An arginine juts from a helix of the target, close to two phenylalanines, offering a binder both a positive tip and a long stem to lean against. The target is small ribosomal subunit protein uS15 from Leptospira biflexa serovar Patoc, and the binder is an antibody Fv.

Target sequence: MITKEQKQQIIATFGSKPNDTGSAEVQIALLDSRIKDLTEHFKANKKDFHSRRGLIAMVNQRKSLLEYLKRSNLESYKKLIEKLGLRK

Starting design: VH: EVQLVESGAEVKKPGSSVKVSCKASGDTDDDIDVSWVRQAPGQGLEWMGGILSADGTRNYAQKFQGRVTITADESTSTAYMELSSLRSEDTAVYYCARLELFVTESLNLIWALDVWGQGTTVTVSS VL: QSALTQPASVSGSLGQSVTISCTGSSSYFDEDGLVSWYQQHPGKAPNLMIYDEERASGVSNRFSGSKSGNTASLTISGLQAEDEADYYCSSDEGFPIIVFGGGTKLTVL

Modelled complex:
């Protein structure tokens, strides 16, 4: 689970304005951080069925938001995937 | 460590059905998540379908839709594949393989088959 | 049904490197297309070698996976006699649907 400090850092880093909690860029960055945390739990607890369902849901949500961002603002999409290490 | 042990070889007549079992043993729980993959003599691998038992999800390859039924018994950690209306072209080795969800370094998800049974030879002849 | 194309055979000399290609339609290898690789010795069940670009547990670092455009590649370096086998790529079409390529026979000379 990410901390309040981690969430605020993500908003500051990826937001276009102070307290930008609603942008696709921020939502994707928050999901990416949560996926990292849940991935560590899942790797250690492969039989935790609820973690598997949660991980699948978050990865699909991130994919949907990335597709939306690519369609709506290609330059922002390119910058975001580079910043998050998703550029493949 | 998980092992998958399949039922023994079968000889069947055209028009009949075959049901192959796949028992998971070792470090397992109630769940059984498997795909069934067949291989005709001298041919490649052909995915038939799969089941995620805890999710209740089943999917079948279009080629086998209507002829294949995949089920699971979580109490015995055993999956079953039943293929009906057998033809000579169904002569093959039938593998069960564990569906495992992997997380890539880019935090993407991929289903892959990480543990395989020994294979069950089914021969369909008149 | 299979949208993954592999060469029927490849060969390489002991100690050299070979690359086996797996080419999908553009819809398979859009930005999120993921491919796995399996090795099968004669008379034996397949073994998972690579998922996406990562080695499965216990797989030698002589095996590596990569992808570019519509093509995924399995590279085997330092070829050994035991590498002679059939190799299959597969694509995850979604939960839990798997599609296999036609397979590639590797001969070690």

Heavy-chain residues carry H:, light-chain residues carry L:, and target residues have no prefix. Numbering runs sequentially along each chain. Every structure and effect on binding here comes from computation rather than experiment. The starting design is the first running best, and edits carry forward only where stated.

## Variant 1

Do H:Leu52 to Lys and L:Glu31 to Asp hurt or help binding? They are predicted to hurt. The shorter L:Asp31 loses a salt bridge to Lys70 and a hydrogen bond to Tyr77, landing near the like-charged Glu67. H:Lys52 finds no lasting partner, and in the shifted pose H:Asp33 lets go of Arg52.

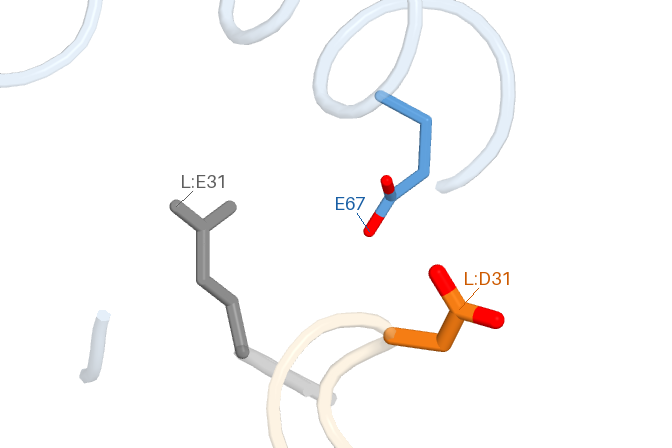
L:Glu31 to Asp near Glu67, with the old binder overlaid on the new pose, the old side chain gray, the new orange and the target blue. Only one of the repeated predictions is pictured each time, with dashes for its possible hydrogen bonds; the discussion ignores those that don't recur across predictions.

## Variant 2

Is affinity lost or gained with H:Asn108 to Gln and H:Leu109 to Phe? Lost, by prediction. Beforehand, H:Asn108 hydrogen-bonds to Arg62 and H:Leu109 rests on the hydrophobic Leu55, Ile56 and Val59. The larger replacements may crowd this patch, but the variant cannot be placed reliably.

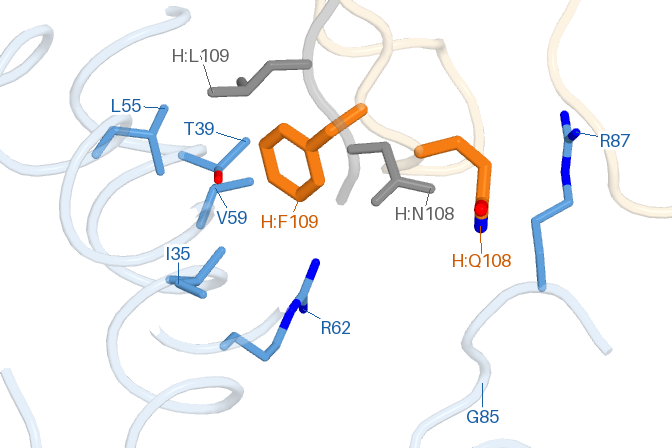
H:Asn108 to Gln and H:Leu109 to Phe, with Leu55, Val59 and Arg62.

## Variant 3

Tighter or looser binding after H:Asp55 to Glu, H:Val103 to Ile and L:Asp32 to Phe? Looser, as modelled. H:Glu55 keeps the salt bridge to Arg52 but not Arg53. H:Ile103 adds Lys43 to Thr39 and Phe42, and L:Phe32 leaves Glu67 for a hydrophobic patch around Leu66. However, the binder moves and H:Leu101 loses Arg52 and Ile56.

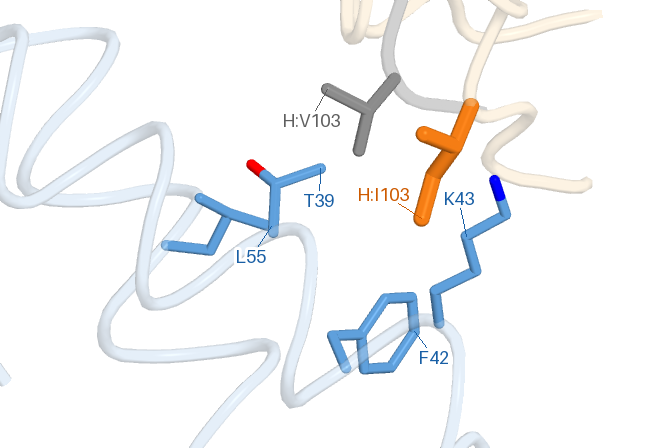
H:Val103 to Ile, with Thr39, Phe42 and Lys43.

## Variant 4

In what direction, if any, do H:Val34 to Ile and H:Asp55 to Glu move binding? Downward, in the prediction. Neither H:Val34 nor H:Ile34 steadily meets the target. The longer H:Glu55 reaches Phe49 and keeps Arg52 but again drops the Arg53 salt bridge, suggesting that aspartate's length fits better.

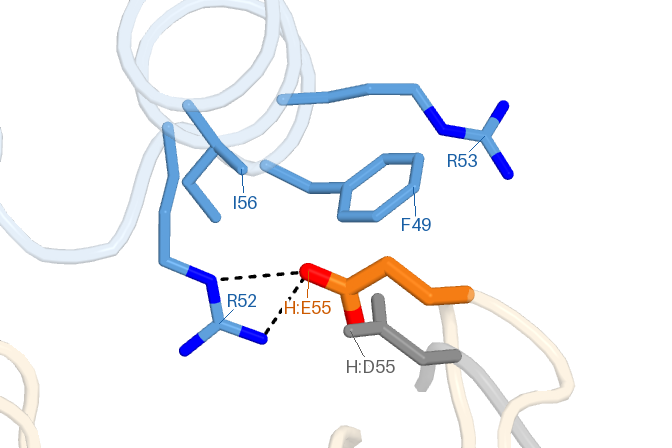
H:Asp55 to Glu, with Phe49, Arg52 and Arg53.

## Variant 5

Is H:Asp31 to Ala with H:Ala54 to Gly worth synthesizing for tighter binding? Likely yes: predicted binding improves, and this becomes the running best. H:Ala31 takes over the Phe49 contact from H:Ala54, and H:Leu101 gains Phe42. A methyl group plausibly suits an aromatic ring better than the previously unengaged aspartate, though neither edit is tested alone.

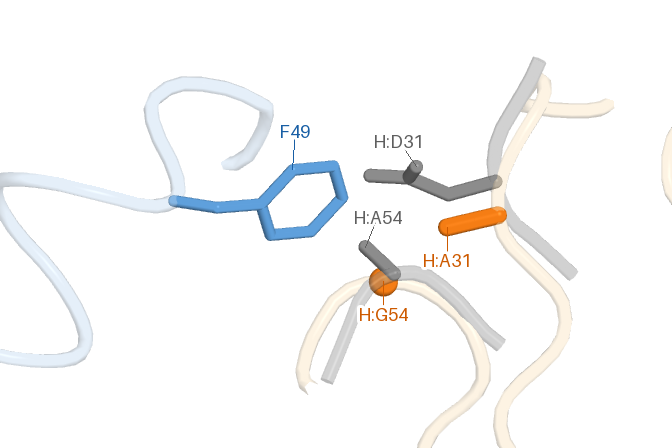
H:Asp31 to Ala and H:Ala54 to Gly, with Phe49.

## Variant 6

Do H:Asp55 to Gln, L:Glu31 to Ile and L:Asp32 to Phe help or hurt? They hurt computed binding. Neutral H:Gln55 offers Arg52 and Arg53 hydrogen bonds in place of salt bridges. The light-chain positions, previously free, now engage: L:Ile31 with Leu66, Ile81 and Leu86, and L:Phe32 with Lys63 and Glu67. Meanwhile the pose shifts, taking H:Leu107 off Ile35, Lys36 and Arg62.

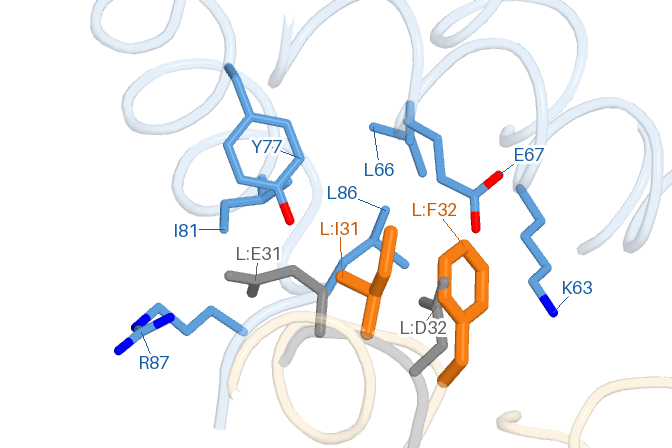
L:Glu31 to Ile and L:Asp32 to Phe, with Lys63, Leu66, Glu67 and Ile81.

## Variant 7

Does H:Asp33 to Leu with H:Leu52 to Ser lose or gain affinity? It is expected to lose affinity. H:Leu33 cannot keep the salt bridge to Arg52, and the binder docks differently, with H:Ser52 trading a faint Arg52 contact for a backbone hydrogen bond to Asn60. The acid may help set the binder's orientation.

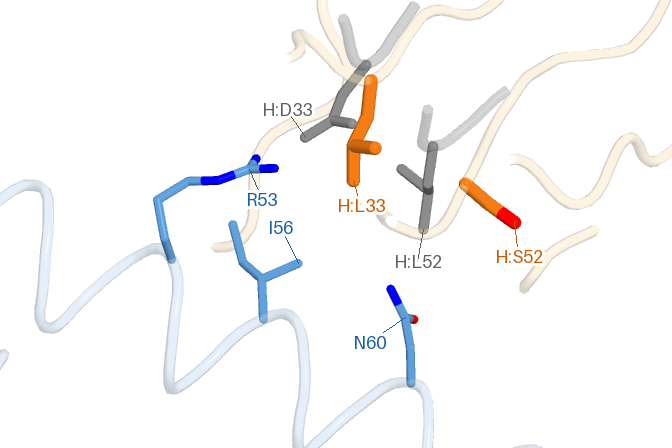
H:Asp33 to Leu and H:Leu52 to Ser, with Arg53, Ile56 and Asn60, the old binder overlaid on the new pose.

## Variant 8

Tighter or looser after L:Glu31 to Met and L:Gly33 to Trp? Neither, really, as computed. L:Met31 newly reaches Glu67 and Tyr77, while L:Trp33 stays as unengaged as the glycine. Elsewhere H:Asp55 and H:Trp111 lose their hold on Arg52, so gains and losses may cancel.

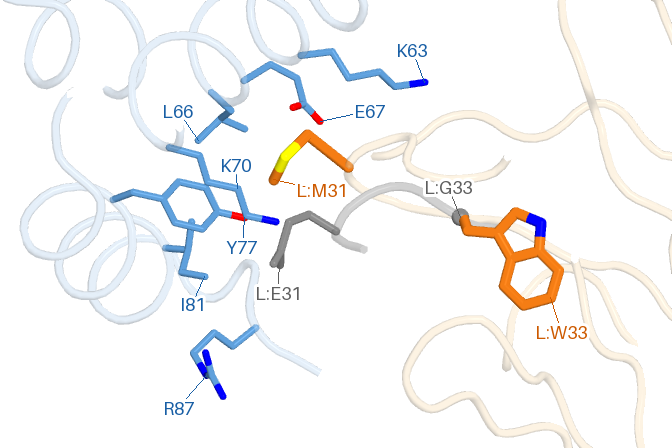
L:Glu31 to Met and L:Gly33 to Trp, with Glu67, Lys70 and Tyr77.

## Variant 9

Which way, if any, do H:Trp111 to Glu and L:Phe29 to Tyr move binding? The predicted direction is downward. H:Trp111 lies against Arg52, which H:Glu111 only grazes despite its opposite charge, so a broad ring may serve better here. L:Tyr29 gains contacts with Lys63, Leu66, Glu67 and Tyr77, but the repositioned binder loses the salt bridge from H:Glu100 to Lys46.

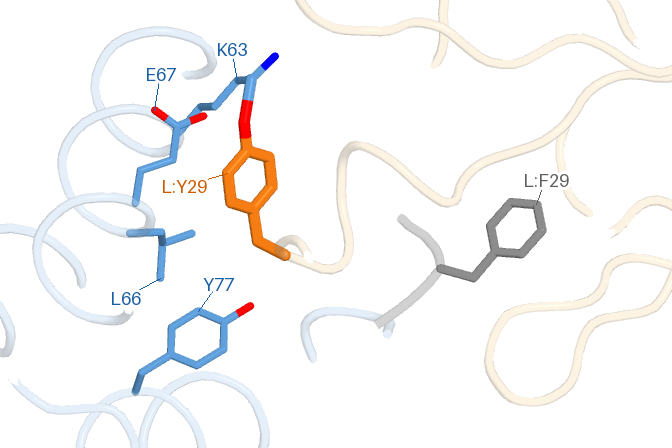
L:Phe29 to Tyr, with Lys63, Leu66, Glu67 and Tyr77, the old binder overlaid on the new pose.

## Variant 10

Are H:Leu107 to Pro, L:Glu31 to Ile and L:Leu34 to Ala worth making? No, predicted binding is far worse. H:Pro107 gives up Ile35, Lys36 and the backbone hydrogen bond to Arg62, and the pose shifts. L:Ile31 picks up Leu66, while L:Ala34 remains uninvolved. Proline's rigid backbone may distort the heavy-chain CDR3 loop.

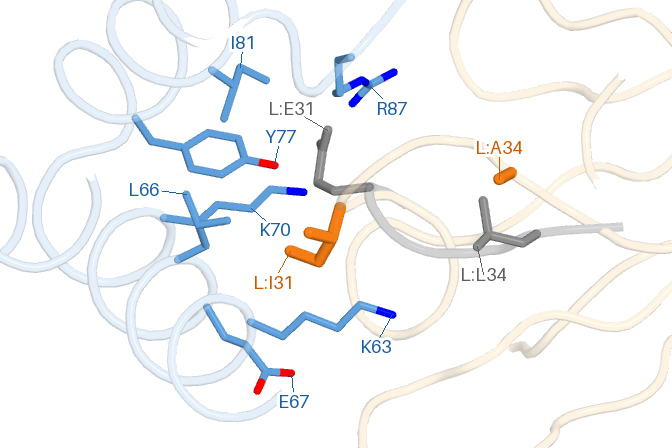
L:Glu31 to Ile and L:Leu34 to Ala, with Leu66, Glu67 and Lys70.

## Variant 11

Do H:Ala31 to Asn and H:Leu113 to Met hurt or help? Neither, by prediction. H:Asn31 merely brushes Phe49 where alanine sits snugly, and H:Met113, like the leucine, has no regular partner. A new hydrogen bond from H:Thr28 to Lys47 may offset the lost packing.

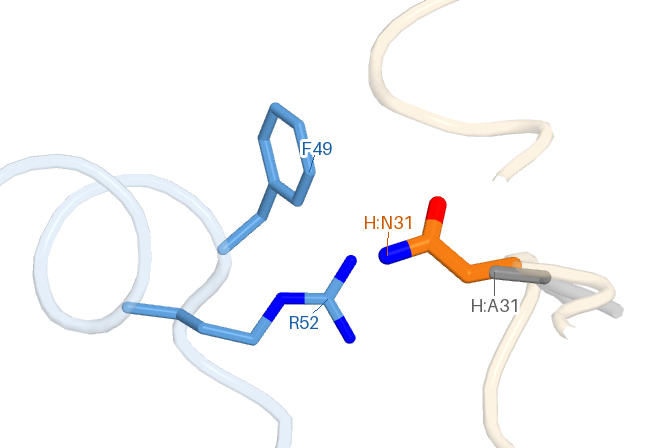
H:Ala31 to Asn, with Phe49 and Arg52.

## Variant 12

Is affinity lost or gained with H:Leu109 to Val and L:Glu31 to Asp? Gained, as modelled, making this the running best. The smaller H:Val109 keeps Leu55 and Val59 but releases Ile56. L:Asp31 forms a salt bridge to Lys70 and a backbone hydrogen bond to Lys88, where the glutamate had become idle. The same aspartate sits near Glu67 in variant 1, so its value probably depends on context.

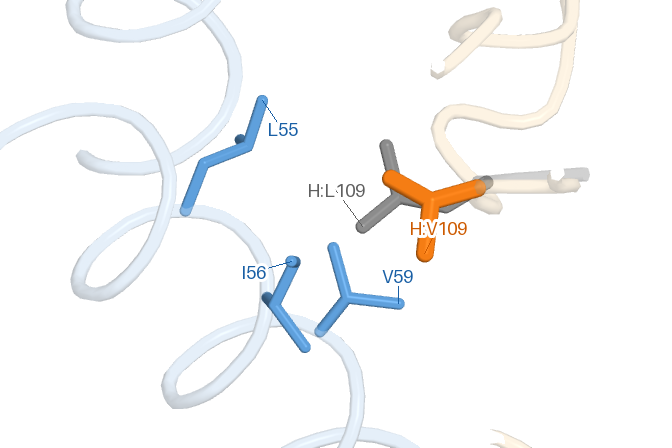
H:Leu109 to Val, with Leu55, Ile56 and Val59.

## Variant 13

Tighter or looser after H:Ser106 to Asp and L:Pro96 to Ala? About the same, in the prediction. H:Asp106 retains the backbone hydrogen bond to Arg62 and adds Leu86 and Arg87, while L:Ala96 stays outside the interface. H:Leu101 loses Phe42, perhaps balancing those additions.

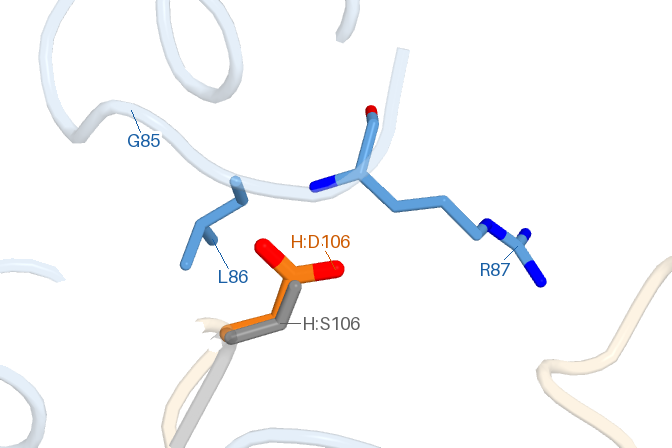
H:Ser106 to Asp, with Gly85, Leu86 and Arg87.

## Variant 14

In what direction, if any, do H:Asp33 to Glu, H:Leu101 to Met and H:Asn108 to Phe move binding? Upward, as computed, and all three join the running best. H:Glu33 preserves the Arg52 salt bridge, and H:Met101 still covers Phe42, Arg52 and Ile56. H:Phe108 forfeits a hydrogen bond to Arg62 and only skims the surface. These contacts do not explain the gain.

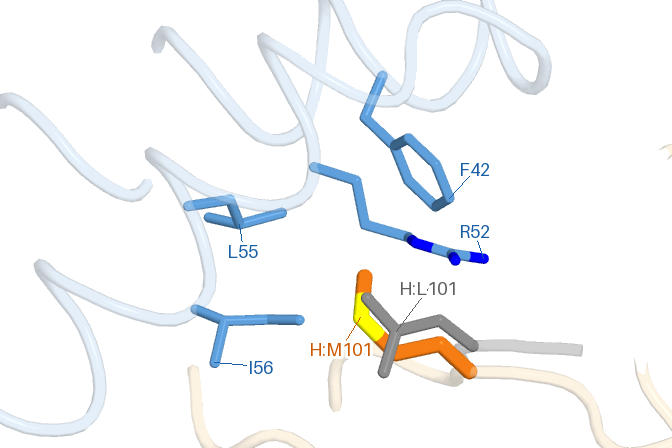
H:Leu101 to Met, with Phe42, Arg52, Leu55 and Ile56.

## Variant 15

Are H:Gly54 to Trp, H:Met101 to Leu and L:Asp31 to Tyr worth making? Probably not; predicted binding looks unchanged. H:Trp54 spreads over Phe49, His50 and Arg53, and L:Tyr31 engages Lys63 and Glu67, both replacing marginal contacts. H:Leu101 keeps methionine's partners. Losing the salt bridge from H:Asp55 to Arg52 may help cancel the gains.

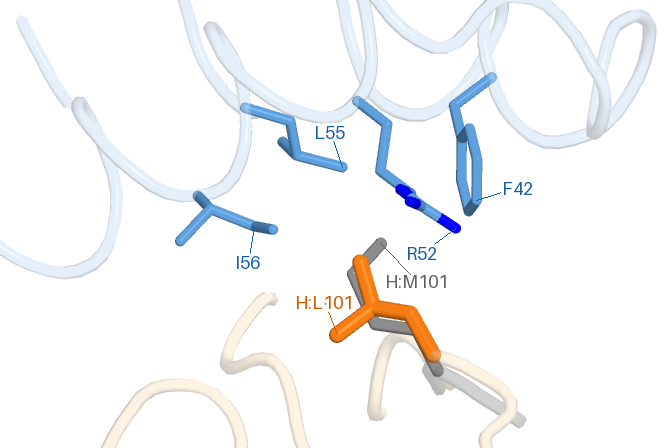
H:Met101 to Leu, with Phe42, Arg52, Leu55 and Ile56.

## Variant 16

Do H:Gly54 to Ser, H:Met101 to Leu and H:Phe108 to Asn help or hurt? They are predicted to hurt badly. The outgoing residues lie by Phe49, Arg52 and Arg62 respectively, but no dependable pose emerges for their replacements. Both H:Leu101 and H:Asn108 occur in earlier running bests, so the cause is unclear.

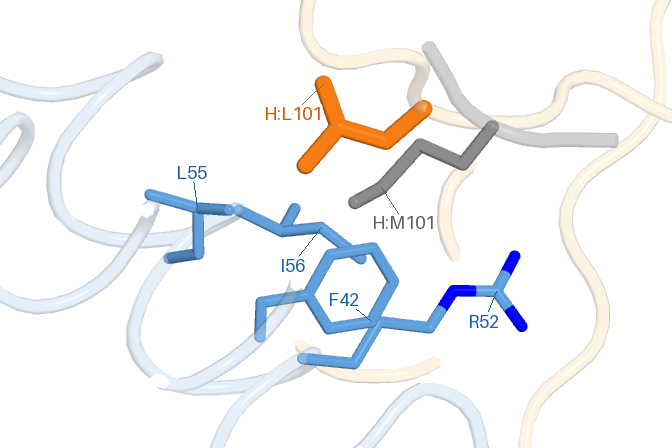
H:Met101 to Leu, shown with Phe42, Arg52 and Ile56.

## Variant 17

Does H:Glu33 to Trp with L:Asp52 to Tyr lose or gain affinity? It loses a great deal of predicted affinity, and its placement is uncertain. H:Glu33 pairs with Arg52, whereas L:Asp52 has no steady partner. Removing that salt bridge is the likelier cause, consistent with variant 7.

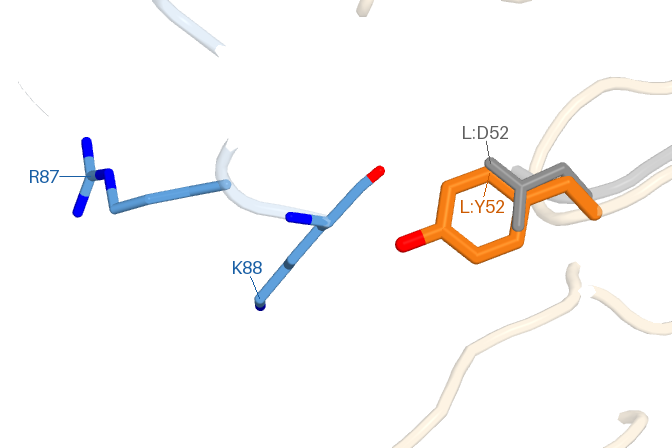
L:Asp52 to Tyr, with Arg87 and Lys88.

## Variant 18

Tighter or looser after H:Ala112 to Pro and L:Asp32 to Phe? Neither, as modelled. H:Pro112, like the alanine, stays off the target. L:Phe32 exchanges Lys63 and an unfavorable neighbor, Glu67, for Leu66, Tyr77, Ile81 and Leu86. That suits a nonpolar ring, but as the binder shifts H:Glu100 loses Lys46 and H:Met101 loses Ile56.

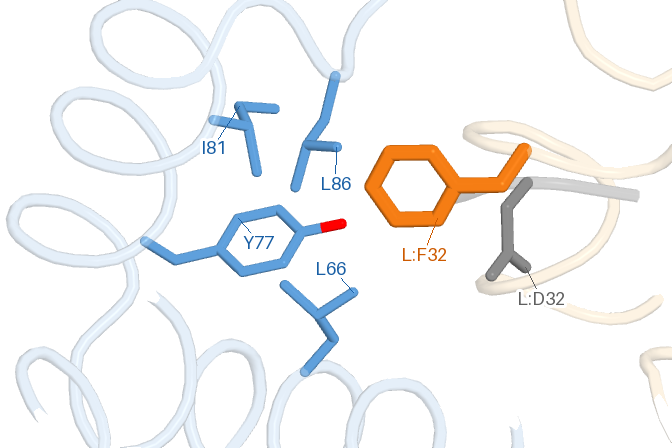
L:Asp32 to Phe, with Leu66, Tyr77, Ile81 and Leu86, the old binder overlaid on the new pose.

## Variant 19

Which way, if any, do H:Val103 to Ile and L:Asp32 to Phe move binding? Downward, by prediction. H:Ile103 adds Phe42 to Thr39, and L:Phe32 again leaves Lys63 for the Leu66 patch. Once more the pose moves and the heavy chain loses those Lys46 and Ile56 contacts. Comparison with variant 18 suggests that the bulkier H:Ile103 carries a cost.

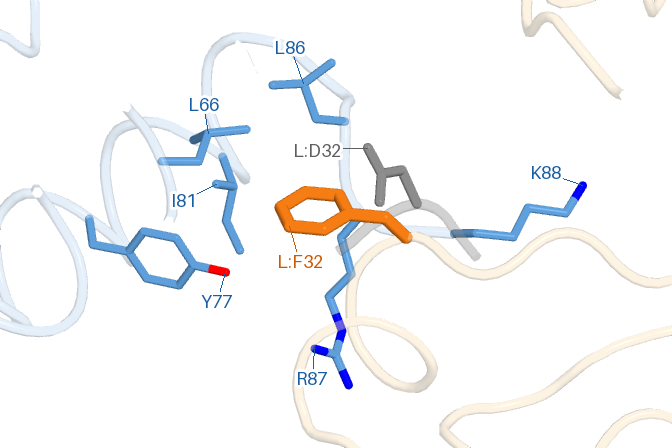
L:Asp32 to Phe, with Leu66, Tyr77, Ile81 and Leu86, the old binder superimposed on the new pose.

## The overall best

Variant 14 is the best design, with far better predicted binding than the start and a moderately confident interface. It carries H:Ala31, H:Glu33, H:Gly54, H:Met101, H:Phe108, H:Val109 and L:Asp31.

Final design: VH: EVQLVESGAEVKKPGSSVKVSCKASGDTDDAIEVSWVRQAPGQGLEWMGGILSGDGTRNYAQKFQGRVTITADESTSTAYMELSSLRSEDTAVYYCARLEMFVTESLFVIWALDVWGQGTTVTVSS VL: QSALTQPASVSGSLGQSVTISCTGSSSYFDDDGLVSWYQQHPGKAPNLMIYDEERASGVSNRFSGSKSGNTASLTISGLQAEDEADYYCSSDEGFPIIVFGGGTKLTVL

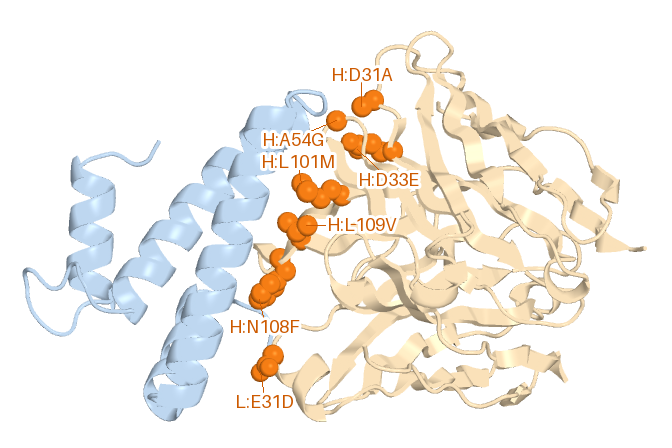
The final complex, with the target pale blue, the binder pale orange and side chains that differ from the start as orange spheres.

## What this target wants

The predictions favor acids facing the target's basic residues: H:Glu33 (or Asp) and H:Asp55 at Arg52, H:Glu100 at Lys46, and H:Asp27 and H:Asp29 at Lys47. They also favor nonpolar packing, mostly from heavy-chain CDR3. H:Met101 (or Leu) covers Phe42, Arg52 and Ile56, H:Trp111 lies against Arg52, and H:Leu107 meets Ile35 and Lys36 while its backbone holds Arg62. Compact side chains suffice at H:Val103 by Thr39, H:Val109 by Val59 and H:Ala31 by Phe49.

Because edits always come in groups, advice on single positions is an inference. With that caution, the predictions disfavor removing the acid at H:Glu33, replacing H:Asp55, H:Leu107 or H:Trp111, and putting bulkier residues at H:Val103 or H:Val109. Nonpolar light-chain residues reaching the patch around Leu66 and Tyr77 bring no predicted gain and repeatedly coincide with lost heavy-chain contacts, so the favored designs preserve the heavy chain's arrangement around Arg52.